Researcher: The target is the IS66 family insertion sequence element accessory protein TnpB, from Lactobacillaceae.

Target sequence: MNSDTEKDLKQLLAYTSYQKIYVITGKTDLRKGIDGLATFVKEEFDLDPFNNALFLFCGTKMDRFKALVWESDGFLLFYKRLENGRLLWPRKDSAAKLITQTQLKRFLQGFPLSPSVQPATIGAWY

Starting minibinder: SSLTVYYRGQEFTVRETPDGLEIRAVLTPGAEPIQRRLAEKLAYRILASGFYDNPIRIRFVRADGVEIVREVRPPQ

Co-folded model of the target and the binder:
Amino acid sequence: MNSDTEKDLKQLLAYTSYQKIYVITGKTDLRKGIDGLATFVKEEFDLDPFNNALFLFCGTKMDRFKALVWESDGFLLFYKRLENGRLLWPRKDSAAKLITQTQLKRFLQGFPLSPSVQPATIGAWY
Amino acid sequence: SSLTVYYRGQEFTVRETPDGLEIRAVLTPGAEPIQRRLAEKLAYRILASGFYDNPIRIRFVRADGVEIVREVRPPQ
Repeated sequence: MNSDTEKDLKQLLAYTSYQKIYVITGKTDLRKGIDGLATFVKEEFDLDPFNNALFLFCGTKMDRFKALVWESDGFLLFYKRLENGRLLWPRKDSAAKLITQTQLKRFLQGFPLSPSVQPATIGAWY
Repeated sequence: SSLTVYYRGQEFTVRETPDGLEIRAVLTPGAEPIQRRLAEKLAYRILASGFYDNPIRIRFVRADGVEIVREVRPPQ
């Protein structure tokens, strides 16, 4: 019952975001407000923050995230701080990576985001 | 098990209760109409998702400690 309740809250973010989902890799200074994060997305990644896409940012301490999405008359800013543990956030290169809603759901359940597609040298099996 | 939501300068908390989701806000003098409207819009966004089909309670706490509860129901 309580674990289902916690799942529902974690999934709320994923289900209320029907748009493209971008993970901003690396650490972000979350003291930026809504306008700062929107400007950051536009200026650093040339992405339109008003295009109803969800943008996820990880704080410098790796214990919290913010999510930003445009809602018709203003931005919604979601904030979650972990009580224990740290986020398993992609740390390479500051980039905006498109993820699926399934990947977001798994991340909110505590799994890492999918690694980049690296064909380990497995394709050398001939 | 709660989520903080910031929306047009207002702060809400969304949490699960035994009776379903609850959106909570502390009412700021002079901002009550906008706080109510935004809380309802957040509730409708959740209901429009198609993944939550129960009523959502909106709980406002006034500075004097009085609580005002509204219920937003899924559309028919």

Modeller: All structures and binding outcomes here are computed predictions, not measurements.

Researcher: What does S1D+K41A do to the binder?

Modeller: It comes out behind in the prediction. Loop residue Ser1 becomes acidic, and Lys41 in the helix loses its positive charge. Neither design has a reliable placement on the target, so contacts cannot explain why. The start remains the parent, meaning the best design so far.

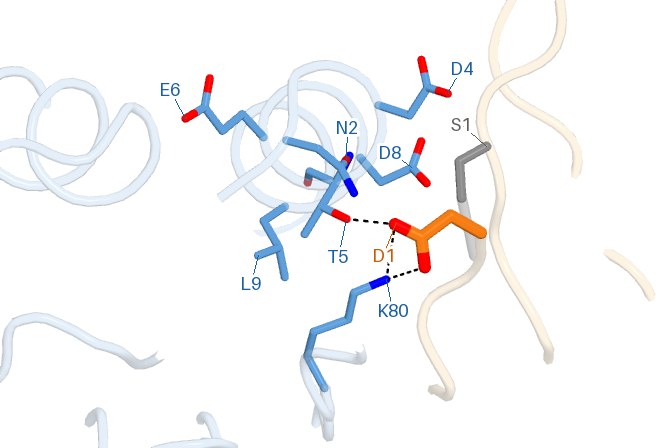
S1D with target Asp4, Asp8 and Lys80, showing the old side chain in gray, the new in orange and the target in blue. In every panel, a dashed line is a polar contact in that particular model; the discussion ignores those that don't recur across predictions.

Researcher: And R45Y?

Modeller: This mutant is predicted to bind more weakly. An aromatic ring replaces a positive side chain on the helix, and the binder's position stays uncertain.

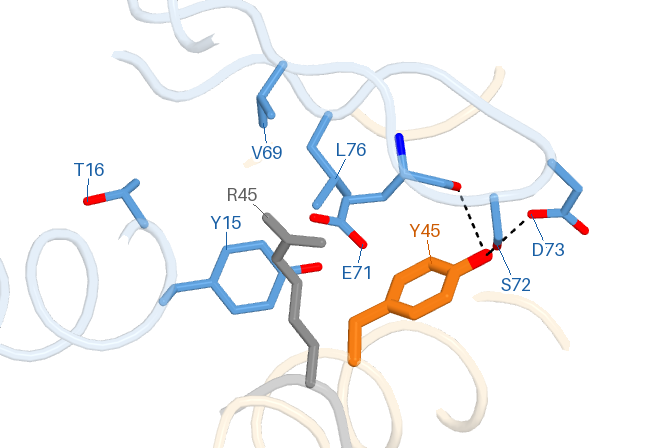
R45Y with target Tyr15, Glu71 and Asp73.

Researcher: What about Y7V, in the first strand?

Modeller: It falls behind in the prediction. Valine generally suits strands, but trading away tyrosine's ring and hydroxyl yields no dependable interface.

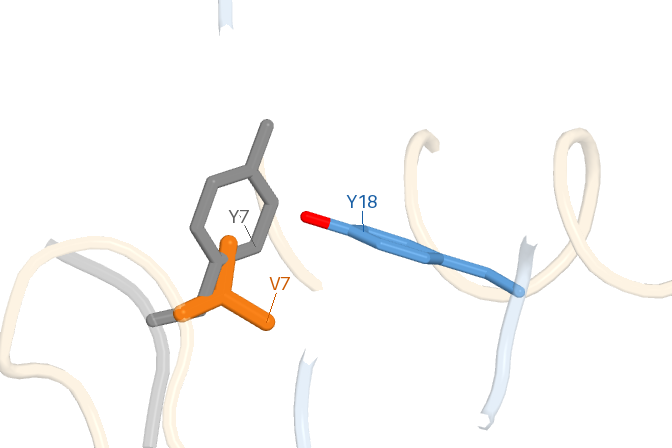
Y7V with target Tyr18, the old binder overlaid on the new pose.

Researcher: How does R15F+K41F fare?

Modeller: Weaker binding is predicted. Phenylalanines replace positive charges in the second strand and the helix, adding hydrophobic surface without settling where the binder sits.

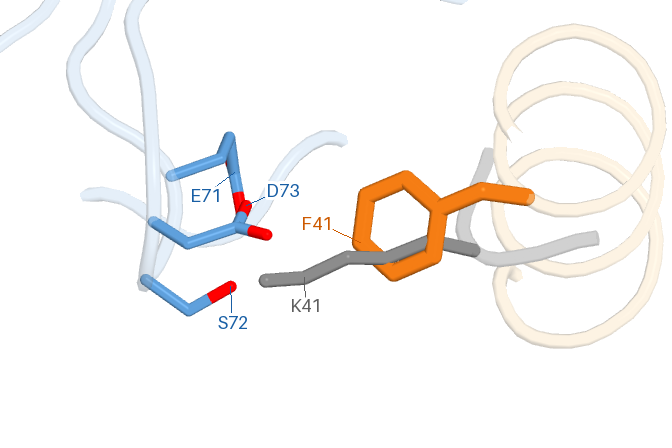
K41F with target Glu71, Ser72 and Asp73.

Researcher: And Y7L+E16Q?

Modeller: The prediction puts it behind the parent. The first strand loses an aromatic ring and the second a negative charge, with no trustworthy contacts to interpret.

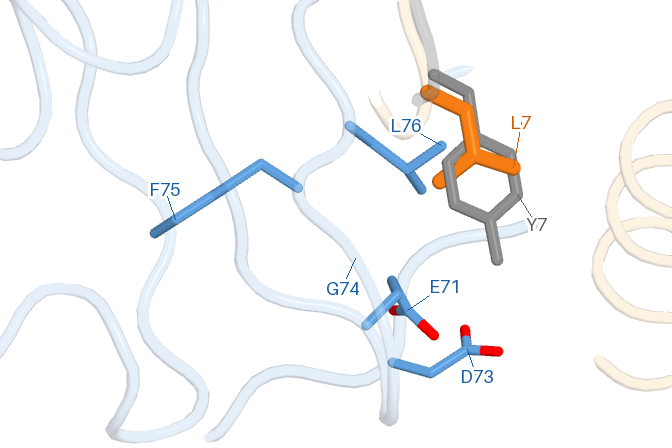
Y7L with target Asp73, Phe75 and Leu76.

Researcher: What happens with K41H+R45L?

Modeller: It is predicted to bind more weakly. Two positive residues a helical turn apart become mostly neutral histidine and hydrophobic leucine. The docking remains unresolved.

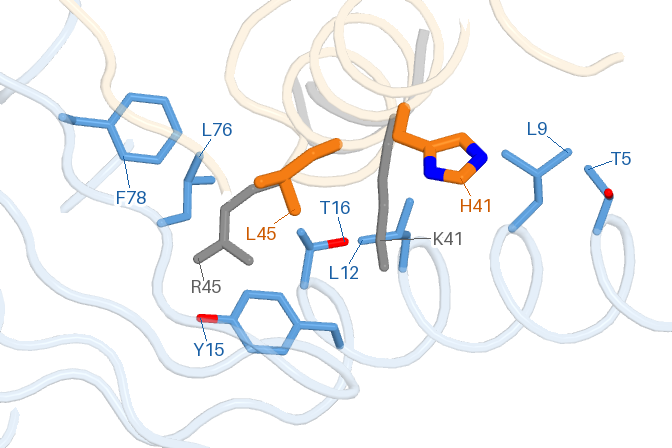
K41H+R45L with target Leu12, Tyr15 and Leu76, the old binder overlaid on the new pose.

Researcher: What about R45S?

Modeller: That also comes out behind in the prediction. Serine is short, uncharged and less suited to helices, though no clear interface points to a cause.

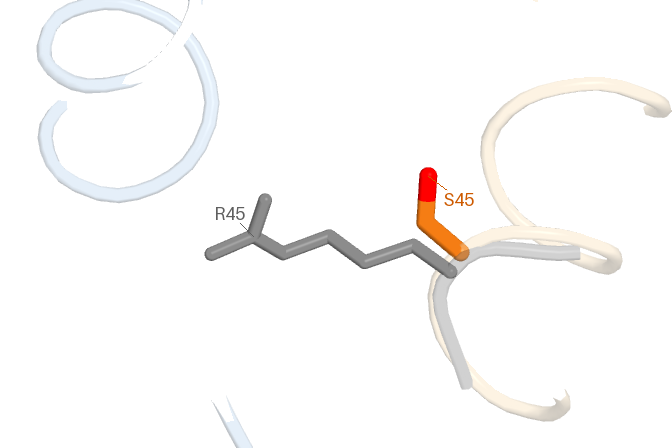
R45S, the old binder overlaid on the new pose, with no target residue near enough to draw.

Researcher: And R45K?

Modeller: Predicted binding weakens although the charge is kept, suggesting that charge alone does not explain the preference for arginine. Placement is still uncertain.

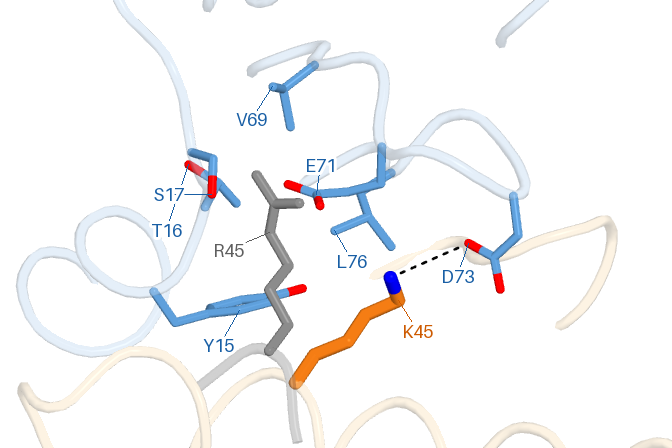
R45K with target Tyr15, Glu71 and Asp73.

Researcher: How about K41R?

Modeller: It ends up behind in the prediction, so the start is still the parent. The helix gains a broader positive group, but there are no reliable contacts to compare.

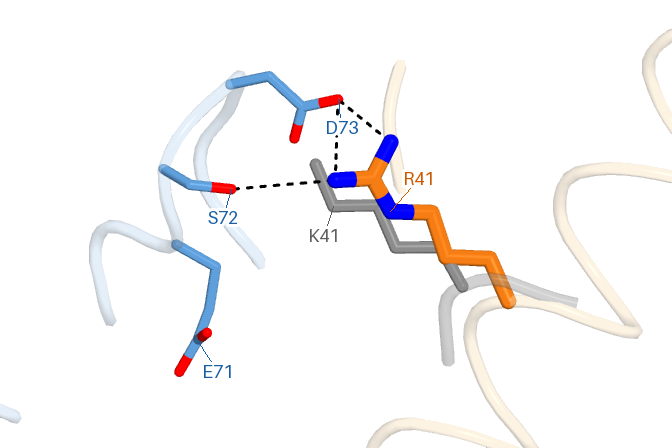
K41R with target Glu71, Ser72 and Asp73.

Researcher: What does I46V do?

Modeller: It comes out ahead in the prediction and becomes the parent. With this helix residue one carbon smaller, the binder takes a defined position, and Val46 just grazes target Gln11, Ala14 and Tyr15. Less bulk may let the binder settle against that target helix, though the earlier placement is too uncertain to show a clash.

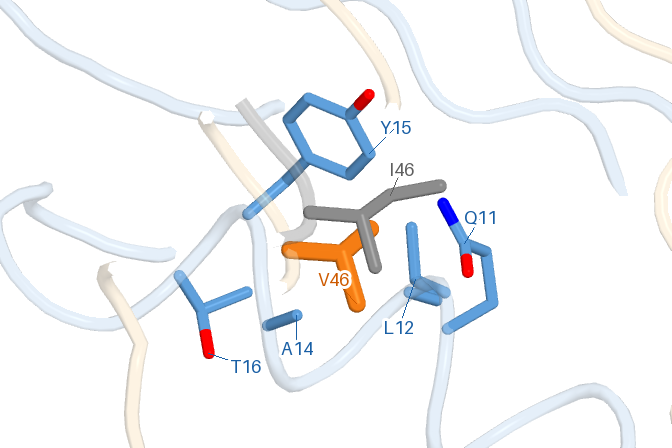
I46V with target Gln11, Ala14 and Tyr15.

Researcher: On that parent, what about S1N+S49M?

Modeller: The mutant is predicted to bind far more weakly. In the parent, Ser1 rests against target Asp4 and hydrogen-bonds to its backbone and to target Asp8, while helix residue Ser49 lies against target Ala14. With both swaps, the defined placement disappears. Larger side chains may fit these spots poorly, but either swap could be responsible.

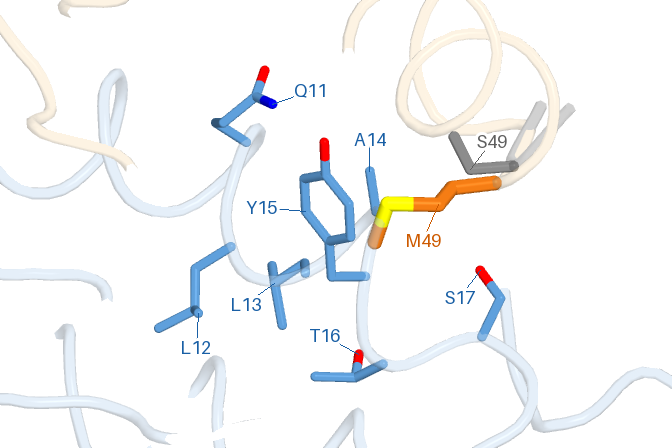
S49M with target Leu13, Ala14 and Tyr15, the mutant overlaid on the parent's pose.

Researcher: And R8G?

Modeller: It drops far behind in the prediction. The binder's loop residue Arg8 lies against target Asp73 and forms a salt bridge with it. Glycine removes that side chain, and the binder no longer docks convincingly. The lost charge pair probably matters, and a floppier loop may contribute.

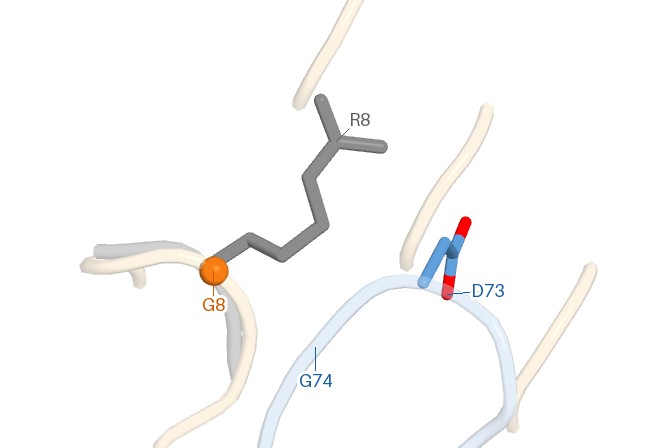
R8G with target Asp73 and Gly74.

Researcher: How does V14S+N54D fare?

Modeller: It is predicted to bind far more tightly, and both swaps join I46V in the new parent. Val14, in the second strand, only leans on target Gln11. Ser14 hydrogen-bonds to target Gln11 and Tyr15 and sits against that tyrosine. Loop position 54 makes no lasting target contact as either residue.

Elsewhere, binder Ser1 gains contact with target Lys7, and the backbone of binder Arg15 hydrogen-bonds to target Gln11. Binder Leu3 exchanges target Phe78 for Leu12, while binder Phe51 leaves target Gln101. A small hydroxyl satisfying two polar partners is a plausible explanation, but no mutant separates the swaps.

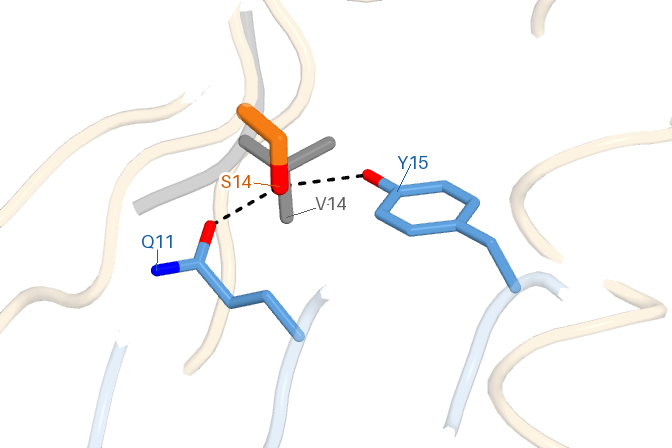
V14S with target Gln11 and Tyr15.

Researcher: What about S1E?

Modeller: This one is predicted to bind more weakly. Serine's hydrogen bonds to target Asp4 and Asp8 go, as does its contact with target Lys7, and glutamate merely brushes target Lys80 and Glu83. Binder Leu3 regains target Phe78 but loses Asp8 and Lys80. The two aspartates probably accommodate a small hydroxyl better than another negative charge.

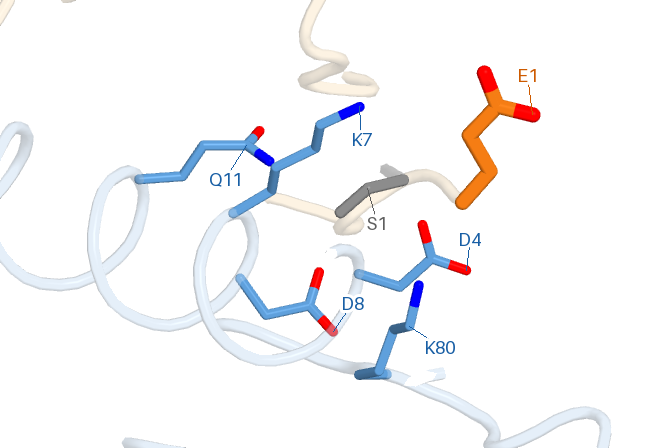
S1E with target Asp4, Lys7, Asp8 and Lys80.

Researcher: And L42A+F51M?

Modeller: The prediction puts it far behind. The parent's helix residue Leu42 presses against target Tyr15. Its loop residue Phe51 covers target Lys10, Leu13 and Ala14, with a backbone hydrogen bond to that lysine. The mutant has no reliable placement. Losing hydrophobic packing is a likely cause, though each swap's share is unknown.

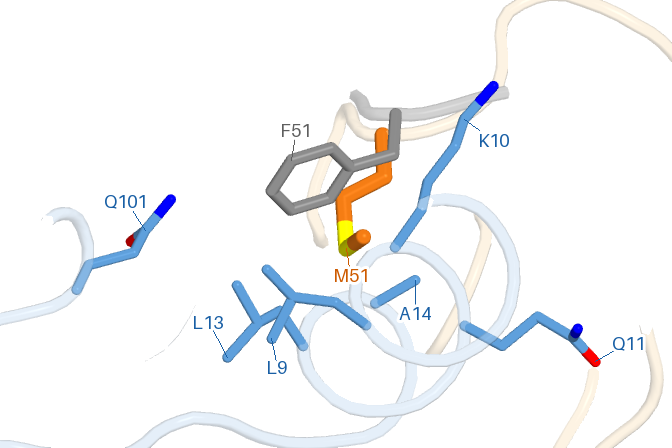
F51M with target Lys10, Leu13 and Ala14, the mutant overlaid on the parent's pose.

Researcher: What does T4D do?

Modeller: It comes out about level in the prediction, so the parent keeps Thr4. Either residue in this first-strand position touches target Tyr79 and hydrogen-bonds with it backbone to backbone. That bond needs no particular side chain, which may explain the tolerance.

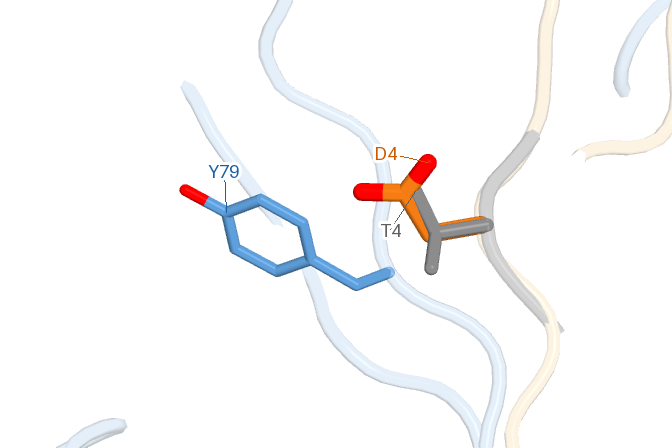
T4D with target Tyr79.

Researcher: Which design is best overall?

Modeller: The one carrying V14S+I46V+N54D, which is predicted to bind far more tightly than the start.

Its sequence is: SSLTVYYRGQEFTSRETPDGLEIRAVLTPGAEPIQRRLAEKLAYRVLASGFYDDPIRIRFVRADGVEIVREVRPPQ

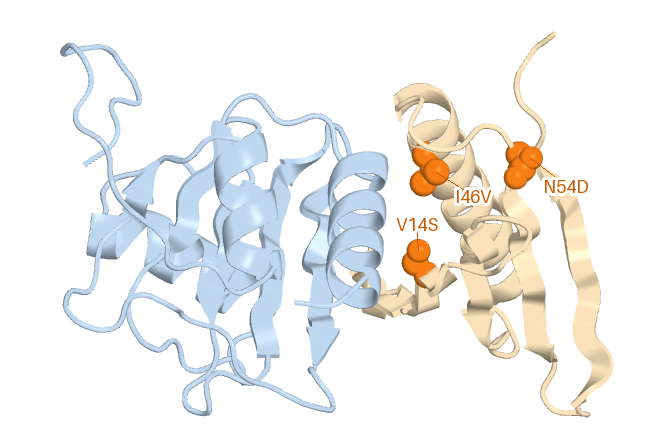
The final complex, with the target pale blue, the binder pale orange and the side chains changed by V14S+I46V+N54D as orange spheres.

Researcher: What does this target want from a binder?

Modeller: Along the target's helix, the predictions favor small hydroxyl groups: binder Ser1 by target Asp4 and Asp8, and probably binder Ser14 by target Gln11 and Tyr15. They also favor hydrophobic packing from binder Leu42, Val46 and Phe51 across target Leu13, Ala14 and Tyr15, with valine preferred to isoleucine at position 46.

Along the target's strand, binder Thr4 and Tyr6 pair through their backbones with target Tyr79 and Leu77, and position 4 tolerates aspartate. Target Asp73 draws positive side chains, forming salt bridges with binder Arg8, Lys41 and Arg45. The case for Arg8 is clearest, since the swaps at 41 and 45 all precede a defined interface.

In the binder, the predictions argue against glutamate at position 1, removing the Arg8 side chain, enlarging Ser1 and Ser49 together, or giving up Leu42's bulk along with Phe51's ring.